The binder covered a mostly helical surface of a bacterial polymerase beta nucleotidyltransferase domain-containing protein. Methionine and leucine side chains formed a nonpolar patch there, bordered by arginines, acidic residues and a loop near the target's C-terminus. All effects on binding described here came from predicted structures, which were computed and never tested in a laboratory.

Target sequence: MDRNDALDIARKFASAVHANYHCRSVFLFGSHARGMNREESDIDIAVILEEFKNPMDIRLELMRLRRKIDSRIEPHPFRAKDFTPSNPIAHEILKSGRRIKTEAQPRWEKQQKKGKPISANPLI

Starting binder sequence: SLRELYPAFYRVLARLESGEIDSREALRQARADKQRVMGGSLPVVRRALQRIGRRLAAGAMSRRQMSHALYDAIVDIIEAAEQ

Backbone model:
């Protein structure tokens, strides 16, 4: 998979994330961001969310979401307050990652006509 | 039950991600948890852990690869329960 394919996949995933979550930003990082990837490499995508309650639950939700797009996506959720240079992986992403451009307004806000939030995990 | 297996798998993931255990031990613990909770009667979980076992036997899995595989197995369980 070349870098352009990984960028297309990342854009699709970012769109799905913005449609379902209060998302600040999405980054492609790791080997695909630097163009040093191999075929079948995981697609590392950082997902910066304004808030979430349980980090394992949100990771499960993102793992479910990726199945509709590409199973090679490796999602990495962060709370926006924790996505700072003092966090070593956040520092790496901020320095060498690629921010994925999206619409200015999150799609999930456009889908909330009566204030009904989108449900995450039915087993929790 | 799935409710009992879910917390057990969460604990295995926490041990794996902290570095307390490696990928081989994580699979062993997940299999033991499945057997203890379900008696080996849940085919979706059995098949998921068998796929992970074949990958590990064919070559080493990094801690990240094992973590993702275990999360993916939990998603299989969730989706099977929703049908």
């Amino acid at each position: 998979m070349d870098r352009n394919d990984a960028l297309d996949i990342a854009r699709k995933f970012a769109s799905a994330v913005h449609a379902n979550y209060h998302c600040r930003s999405v980054f492609l990082f790791g080997s695909h961001a630097r163009g040093m990837n191999r075929e079948e490499s995981d697609i590392d995508i950082a997902v910066i969310l304004e808030e979430f309650k349980n980090p394992m639950d949100i990771r499960l939700e993102l793992m479910r979401l990726r199945r509709k797009i590409d199973s090679r996506i490796e999602p990495h959720p962060f709370r926006a307050k924790d996505f700072t240079p003092s966090n070593p992986i956040a520092h790496e992403i901020l320095k060498s990652g690629r921010r994925i451009k999206t619409e200015a307004q999150p799609r999930w806000e456009k889908q909330q006509k009566k204030g009904k939030p989108i449900s995450a995990n039915p087993l929790i | 039950s799935l409710r009992e297996l879910y917390p057990a798998f969460y604990r295995v993931l926490a041990r794996l991600e902290s570095g307390e255990i490696d990928s081989r031990e994580a699979l062993r613990q997940a299999r033991a948890d499945k057997q203890r909770v379900m008696g080996g009667s849940l085919p979706v979980v059995r098949r998921a852990l068998q796929r992970i076992g074949r990958r590990l036997a064919a070559g080493a899995m990094s801690r990240r690869q094992m973590s993702h595989a275990l999360y993916d197995a939990i998603v299989d369980i969730i989706e099977a329960a929703e049908q």

The 83-residue minibinder met the target with its first and fourth helices. Helix 4 laid Y71, I74 and V75 over and beside the patch formed by target M56, L60 and M63, while its acidic residues paired with target R64, R66 and R67. Helix 1 reached from that patch to the loop around target L123. Both chains had an arginine at position 64. Each trial altered the working design, the best so far, and was compared with it.

The first trial combined H68V and A81I in helix 4, and the variant ranked far better than the start. Histidine 68 had rested against target M63 and E74, whereas valine touched only E74. Alanine 81 had grazed target L123, and isoleucine found no consistent partner in this model. Elsewhere, binder R3 and Y6 gained contacts with target L123 and P122, respectively, and binder Y10 gained a hydrogen bond to target N54, while binder R64 lost its salt bridge to target D44. The binder may have settled into a better seat, but neither substitution could be credited alone. Both were carried forward.

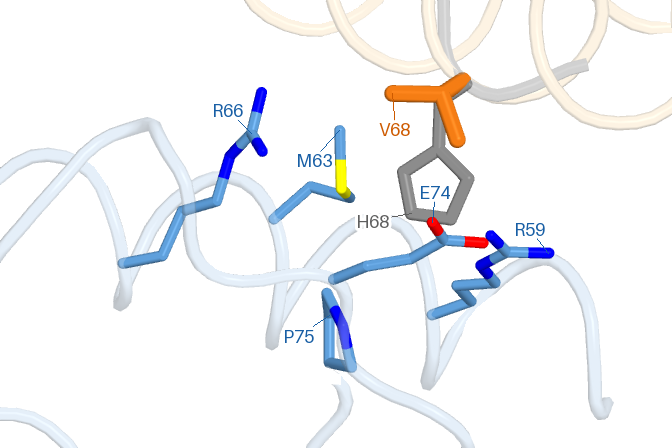
H68V is shown with the old side chain in gray, the new one in orange, and target R59, M63, R66, E74 and P75 in blue. Only one of the repeated predictions is pictured each time, with dashes for its possible hydrogen bonds; some don't hold up in repeat predictions, and the text doesn't count them.

Computed binding went down sharply with R64A and D72E, both in helix 4. Alanine gave up the salt bridges that binder R64 had made with target D42 and E74. Glutamate 72 preserved the aspartate's pairing with target R66 and R67 and touched M63, but lost a backbone hydrogen bond with R67. Either the missing arginine or the extra methylene in the acid could have been responsible, since keeping a charge does not guarantee keeping its geometry.

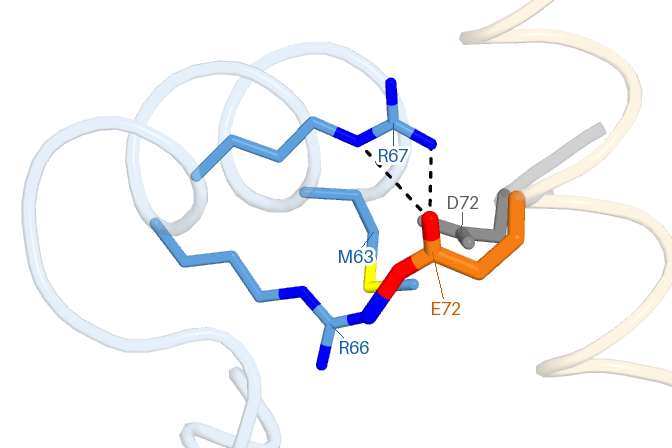
D72E is shown beside target M63, R66 and R67.

Y71R, in helix 4, was predicted to impair binding. The tyrosine had lain across target M56, R59, L60 and M63. Arginine kept all but M56 and formed a salt bridge with target E74, yet it also brought a positive charge close to target R59. Repulsion and the cost of placing a charge on a nonpolar patch probably outweighed the new pairing, and the tyrosine stayed.

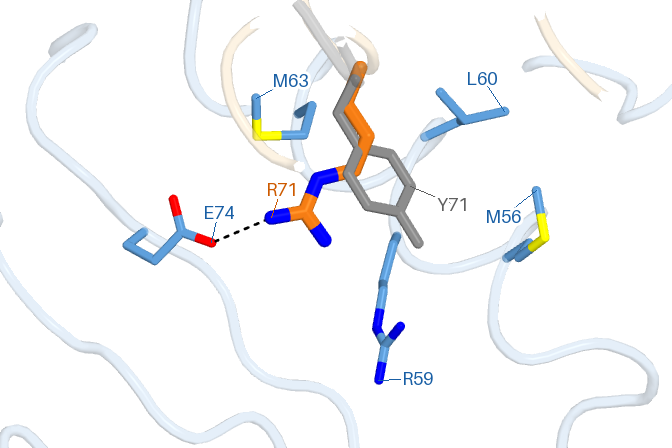
Y71R is shown among target M56, R59, L60, M63 and E74.

The fourth trial made Y10R in helix 1, and computed binding went up. Tyrosine had hydrogen-bonded to target N54 and D57 and leaned on M56, D57 and L60. Arginine retained the M56 contact and formed a salt bridge with D57, while binder A14 lost touch with M56. A charged partner for the aspartate, on a chain long enough to lie against the methionine, appeared to be worth more than the ring's broader contact. Y10R joined the working design.

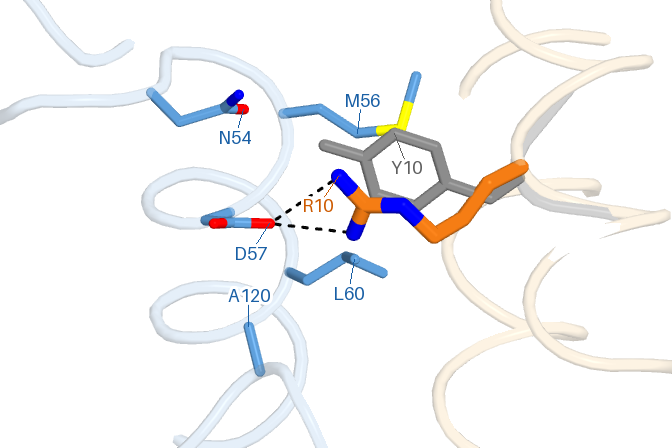
Y10R is shown with target N54, M56, D57, L60 and A120.

Y71M was predicted to be harmless, though it offered no gain and was not kept. Methionine no longer reached target M56 but still covered R59, L60 and M63. A flexible, uncharged chain seemed able to stand in for the aromatic ring on this patch.

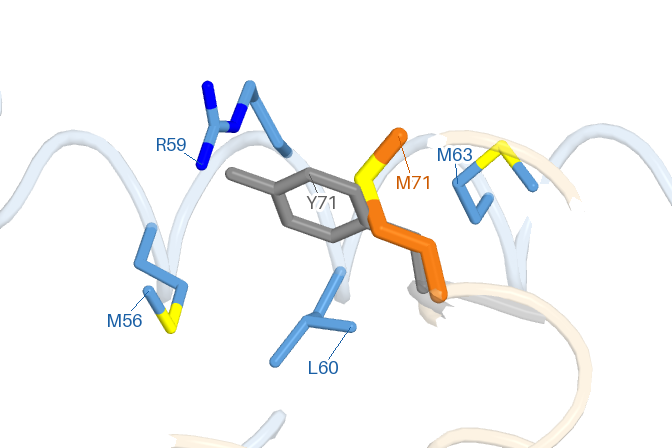
Y71M is shown against target M56, R59, L60 and M63.

With Y6E in helix 1, the design ranked worse. The tyrosine had hydrogen-bonded to the backbone of target A120 and rested on P122 and L123, whereas glutamate made no lasting contact. Binder R3, V75 and I78 also lost contacts with target L123, M63 and R64, respectively. Aromatic rings sit well against proline, and this one probably helped hold the target's loop against the binder.

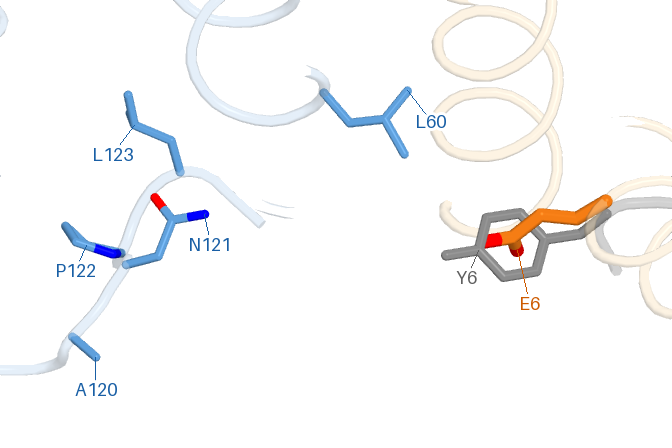
Y6E is shown near target L60 and residues A120 to L123.

The seventh trial paired E17L in helix 1 with R64S in helix 4, and the ranking hardly moved. Glutamate 17 had only brushed target M56 and R59, and leucine only brushed M56. Serine lost the arginine's salt bridges to target D42 and E74. Unless the leucine compensated, those bridges contributed little, as is often true of ion pairs that compete with water. Neither substitution was retained.

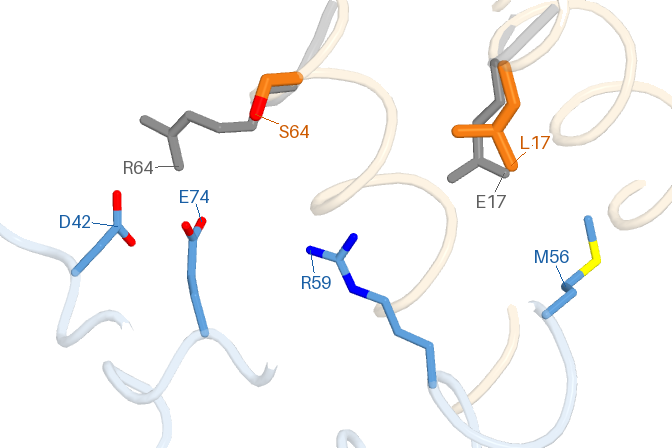
R64S and E17L are shown with target D42, M56, R59 and E74.

I74Y, in helix 4, was predicted to be very harmful. Isoleucine had sat against target L60, and tyrosine kept that contact while reaching target N121 and hydrogen-bonding to it. Helix 1, however, changed partners. Binder Y6 left target A120 and P122 for D57, and binder L2 replaced R3 against target L123. The larger ring apparently made its own contact with the loop at the expense of a more valuable arrangement.

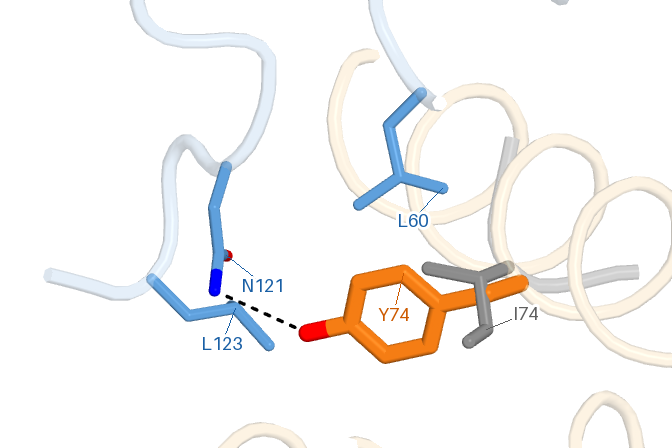
I74Y is shown beside target L60, N121 and L123.

The ninth trial introduced D76W and E82W into helix 4 and ranked far worse. The aspartate had paired with target R67 and the glutamate with target R64. The variant could not be placed on the target reliably, so the tryptophans' contacts were unknown. Exchanging acids for bulky neutral rings plausibly spoiled the charge match with this basic edge, although the share of each substitution remained unclear.

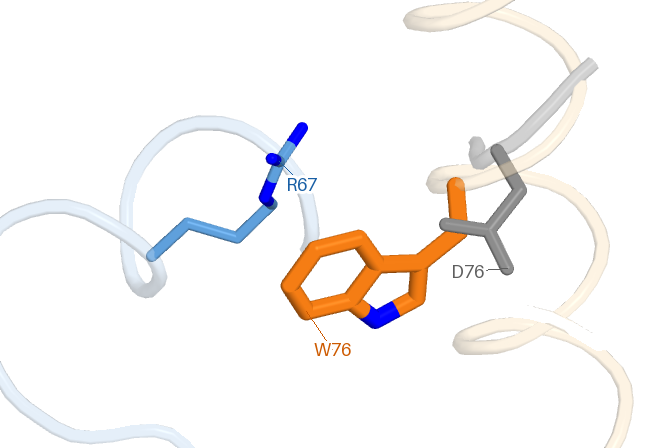
D76W is shown with target R67.

R64S alone left computed binding essentially unchanged and was not adopted. A hydrogen bond from serine to target E74 replaced the arginine's salt bridges to D42 and E74. The binder therefore seemed not to need a positive charge here. This shifted suspicion for the second trial's loss toward D72E, without proving it, because alanine at position 64 had not been tried alone.

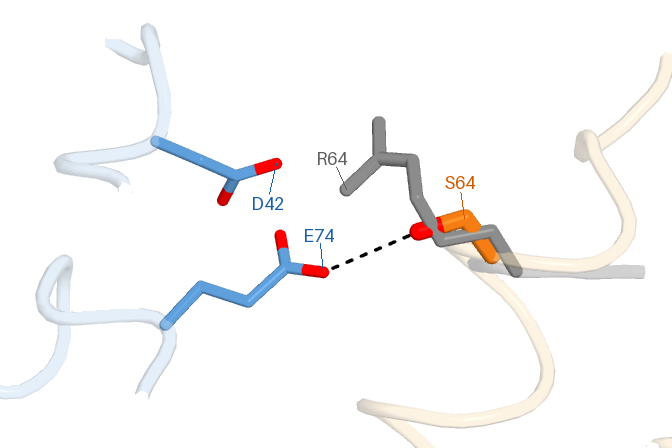
R64S is shown beside target D42 and E74.

R10Y together with P43S was predicted to impair binding severely. The restored tyrosine recovered its hydrogen bonds to target N54 and D57 and its contact with L60, and binder A14 again met target M56, but the salt bridge to D57 was gone. Position 43, in helix 3, had no stable contact with the target as either proline or serine. The direction agreed with the earlier preference for arginine at position 10. Removing the proline might have added a cost within the binder, which the contacts could not reveal.

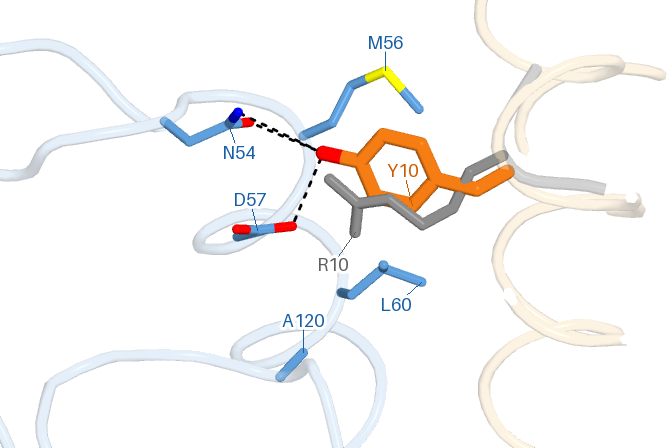
R10Y is shown among target N54, M56, D57, L60 and A120.

The twelfth trial combined R3W in helix 1 with I74M in helix 4, and computed binding went down. Arginine 3 had touched target L123 and hydrogen-bonded to the backbone of P122. Tryptophan lay against both without that bond, and binder Y6 lost its contact with L123. Methionine 74 met target L60 as isoleucine had. The indole may have crowded Y6, or the flexible methionine may have fitted less snugly than the branched isoleucine, and the trial could not distinguish these explanations.

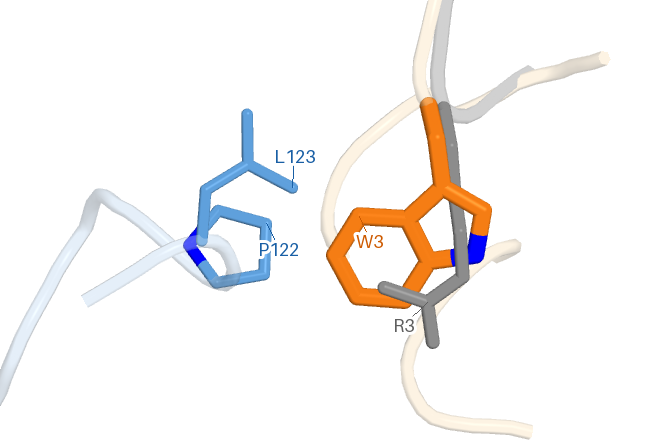
R3W is shown next to target P122 and L123.

R3M ranked about level with the working design, which kept its arginine. Methionine maintained the contact with target L123 but lacked the hydrogen bond to the P122 backbone. That bond thus appeared dispensable, and its loss was an unlikely explanation for the preceding result.

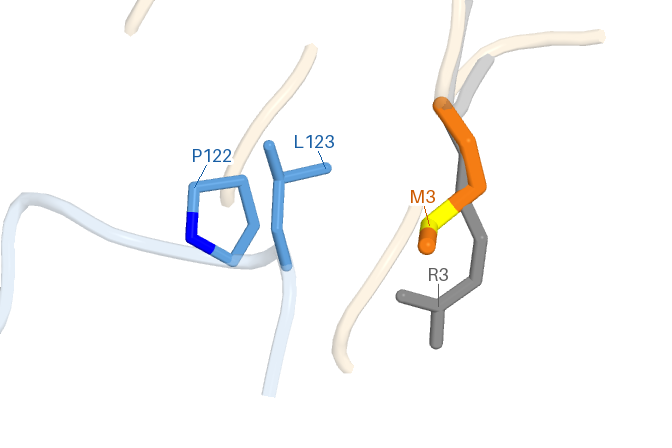
R3M is shown with target P122 and L123.

The combination of E17R and I81A was predicted to be harmful. Arginine 17 placed a positive charge near target R59, where glutamate had made only glancing contact. Isoleucine 81, which rested on target P122 in the working design, gave way to an alanine touching L123. Binder Y6 exchanged its contacts with target A120 and P122 for a hydrogen bond to N121, as in the starting design. Binder V75 also left target M63, although E79 and E82 gained contacts. Charge repulsion and a reseated loop were both plausible causes.

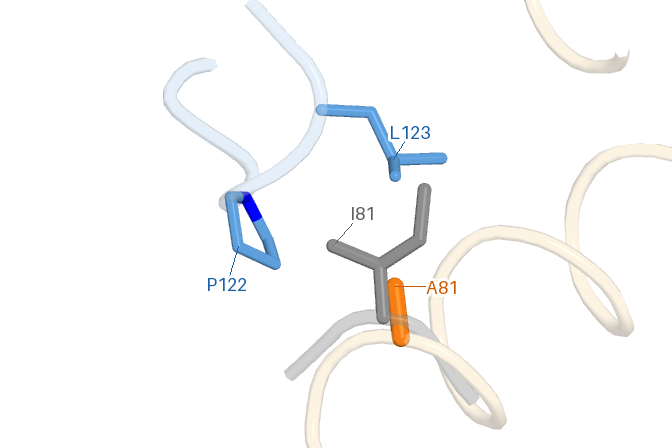
I81A is shown near target P122 and L123.

Y71Q made no appreciable difference to computed binding and was not carried forward. Glutamine stayed against target L60 and M63 while giving up M56 and R59, and binder D72 lost its contact with M63. Taken with the methionine result, this suggested that covering L60 and M63 with an uncharged side chain could suffice, even if its tip was polar.

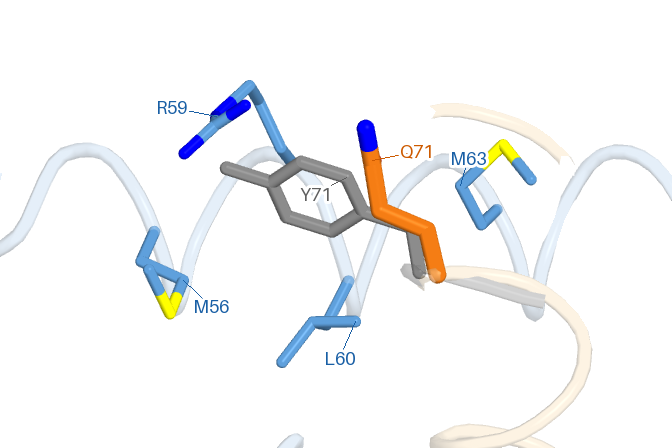
Y71Q is shown among target M56, R59, L60 and M63.

In the sixteenth trial, Y6Q ranked worse. Glutamine kept none of the tyrosine's contacts with target A120, P122 and L123. Binder R3 also parted from target L123, and binder I78 from target R64 and A120. Because a neutral amide and a charged glutamate had both fallen short here, loss of the tyrosine explained the results better than charge did.

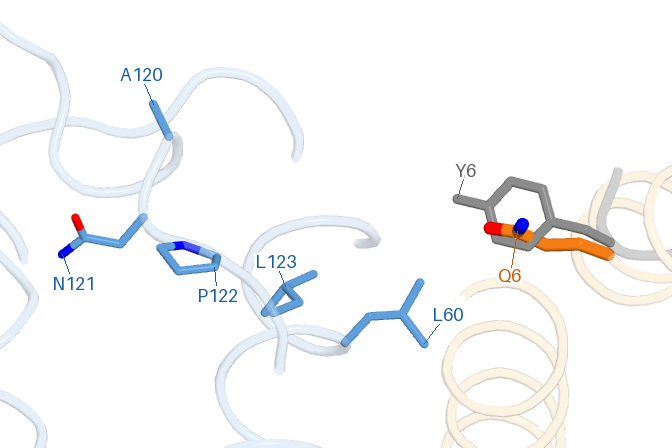
Y6Q is shown with target L60 and residues A120 to L123.

Y71W sent computed binding steeply down. Tryptophan touched target M56, R59, L60 and M63, just as tyrosine had, so its own partners did not explain the loss. Elsewhere, binder Y6 lost its hold on target A120 and P122 and binder L13 left target M56, while binder I78 gained a contact with target L60. The wider ring may have pushed helix 1 out of position.

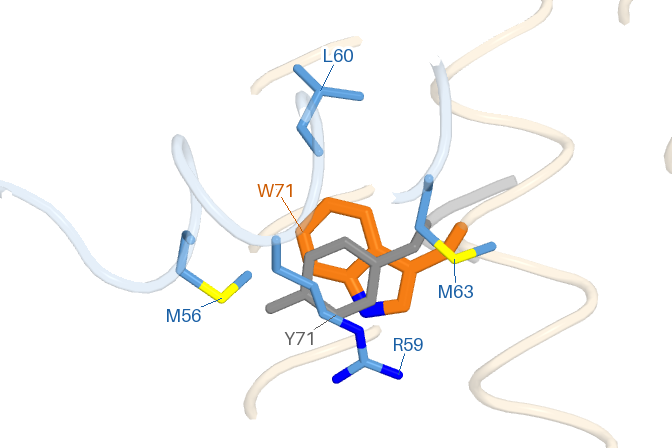
Y71W is shown against target M56, R59, L60 and M63.

The best design overall was that of the fourth trial, carrying Y10R, H68V and A81I. It ranked far better than the start, and its interface was predicted with confidence.

Final binder sequence: SLRELYPAFRRVLARLESGEIDSREALRQARADKQRVMGGSLPVVRRALQRIGRRLAAGAMSRRQMSVALYDAIVDIIEAIEQ

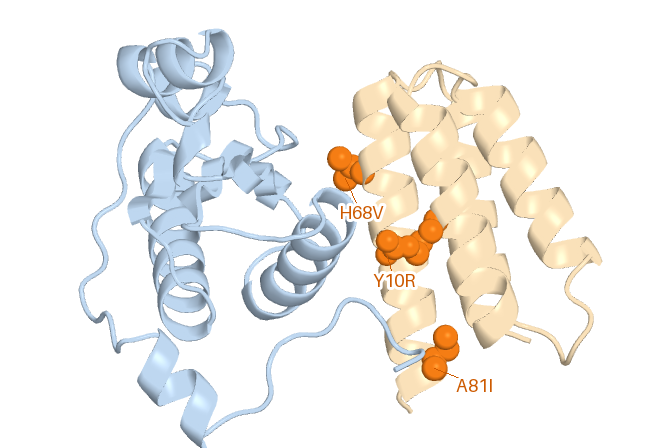
The whole final complex is shown with the target in pale blue, the binder in pale orange and the side chains that differ from the start as orange spheres.

The predictions favored a binder that covered the target's nonpolar patch without overfilling it. Binder position 71 needed an uncharged side chain of moderate size, with tyrosine, methionine and glutamine serving about equally, and position 74 did best with isoleucine against target L60. In helix 1, tyrosine was preferred at position 6 to hold the target's loop, and arginine at position 10 to pair with target D57. Binder V68 and I81 were favored as a pair. Acids at binder positions 72, 76, 79 and 82 matched target R64, R66 and R67 in the model, although none was tested alone, while positions 3 and 64 tolerated methionine and serine, respectively. The predictions argued against arginine or tryptophan at position 71, tyrosine at 74, glutamate or glutamine at 6, and the joint replacement of the acids at 76 and 82 with bulky rings.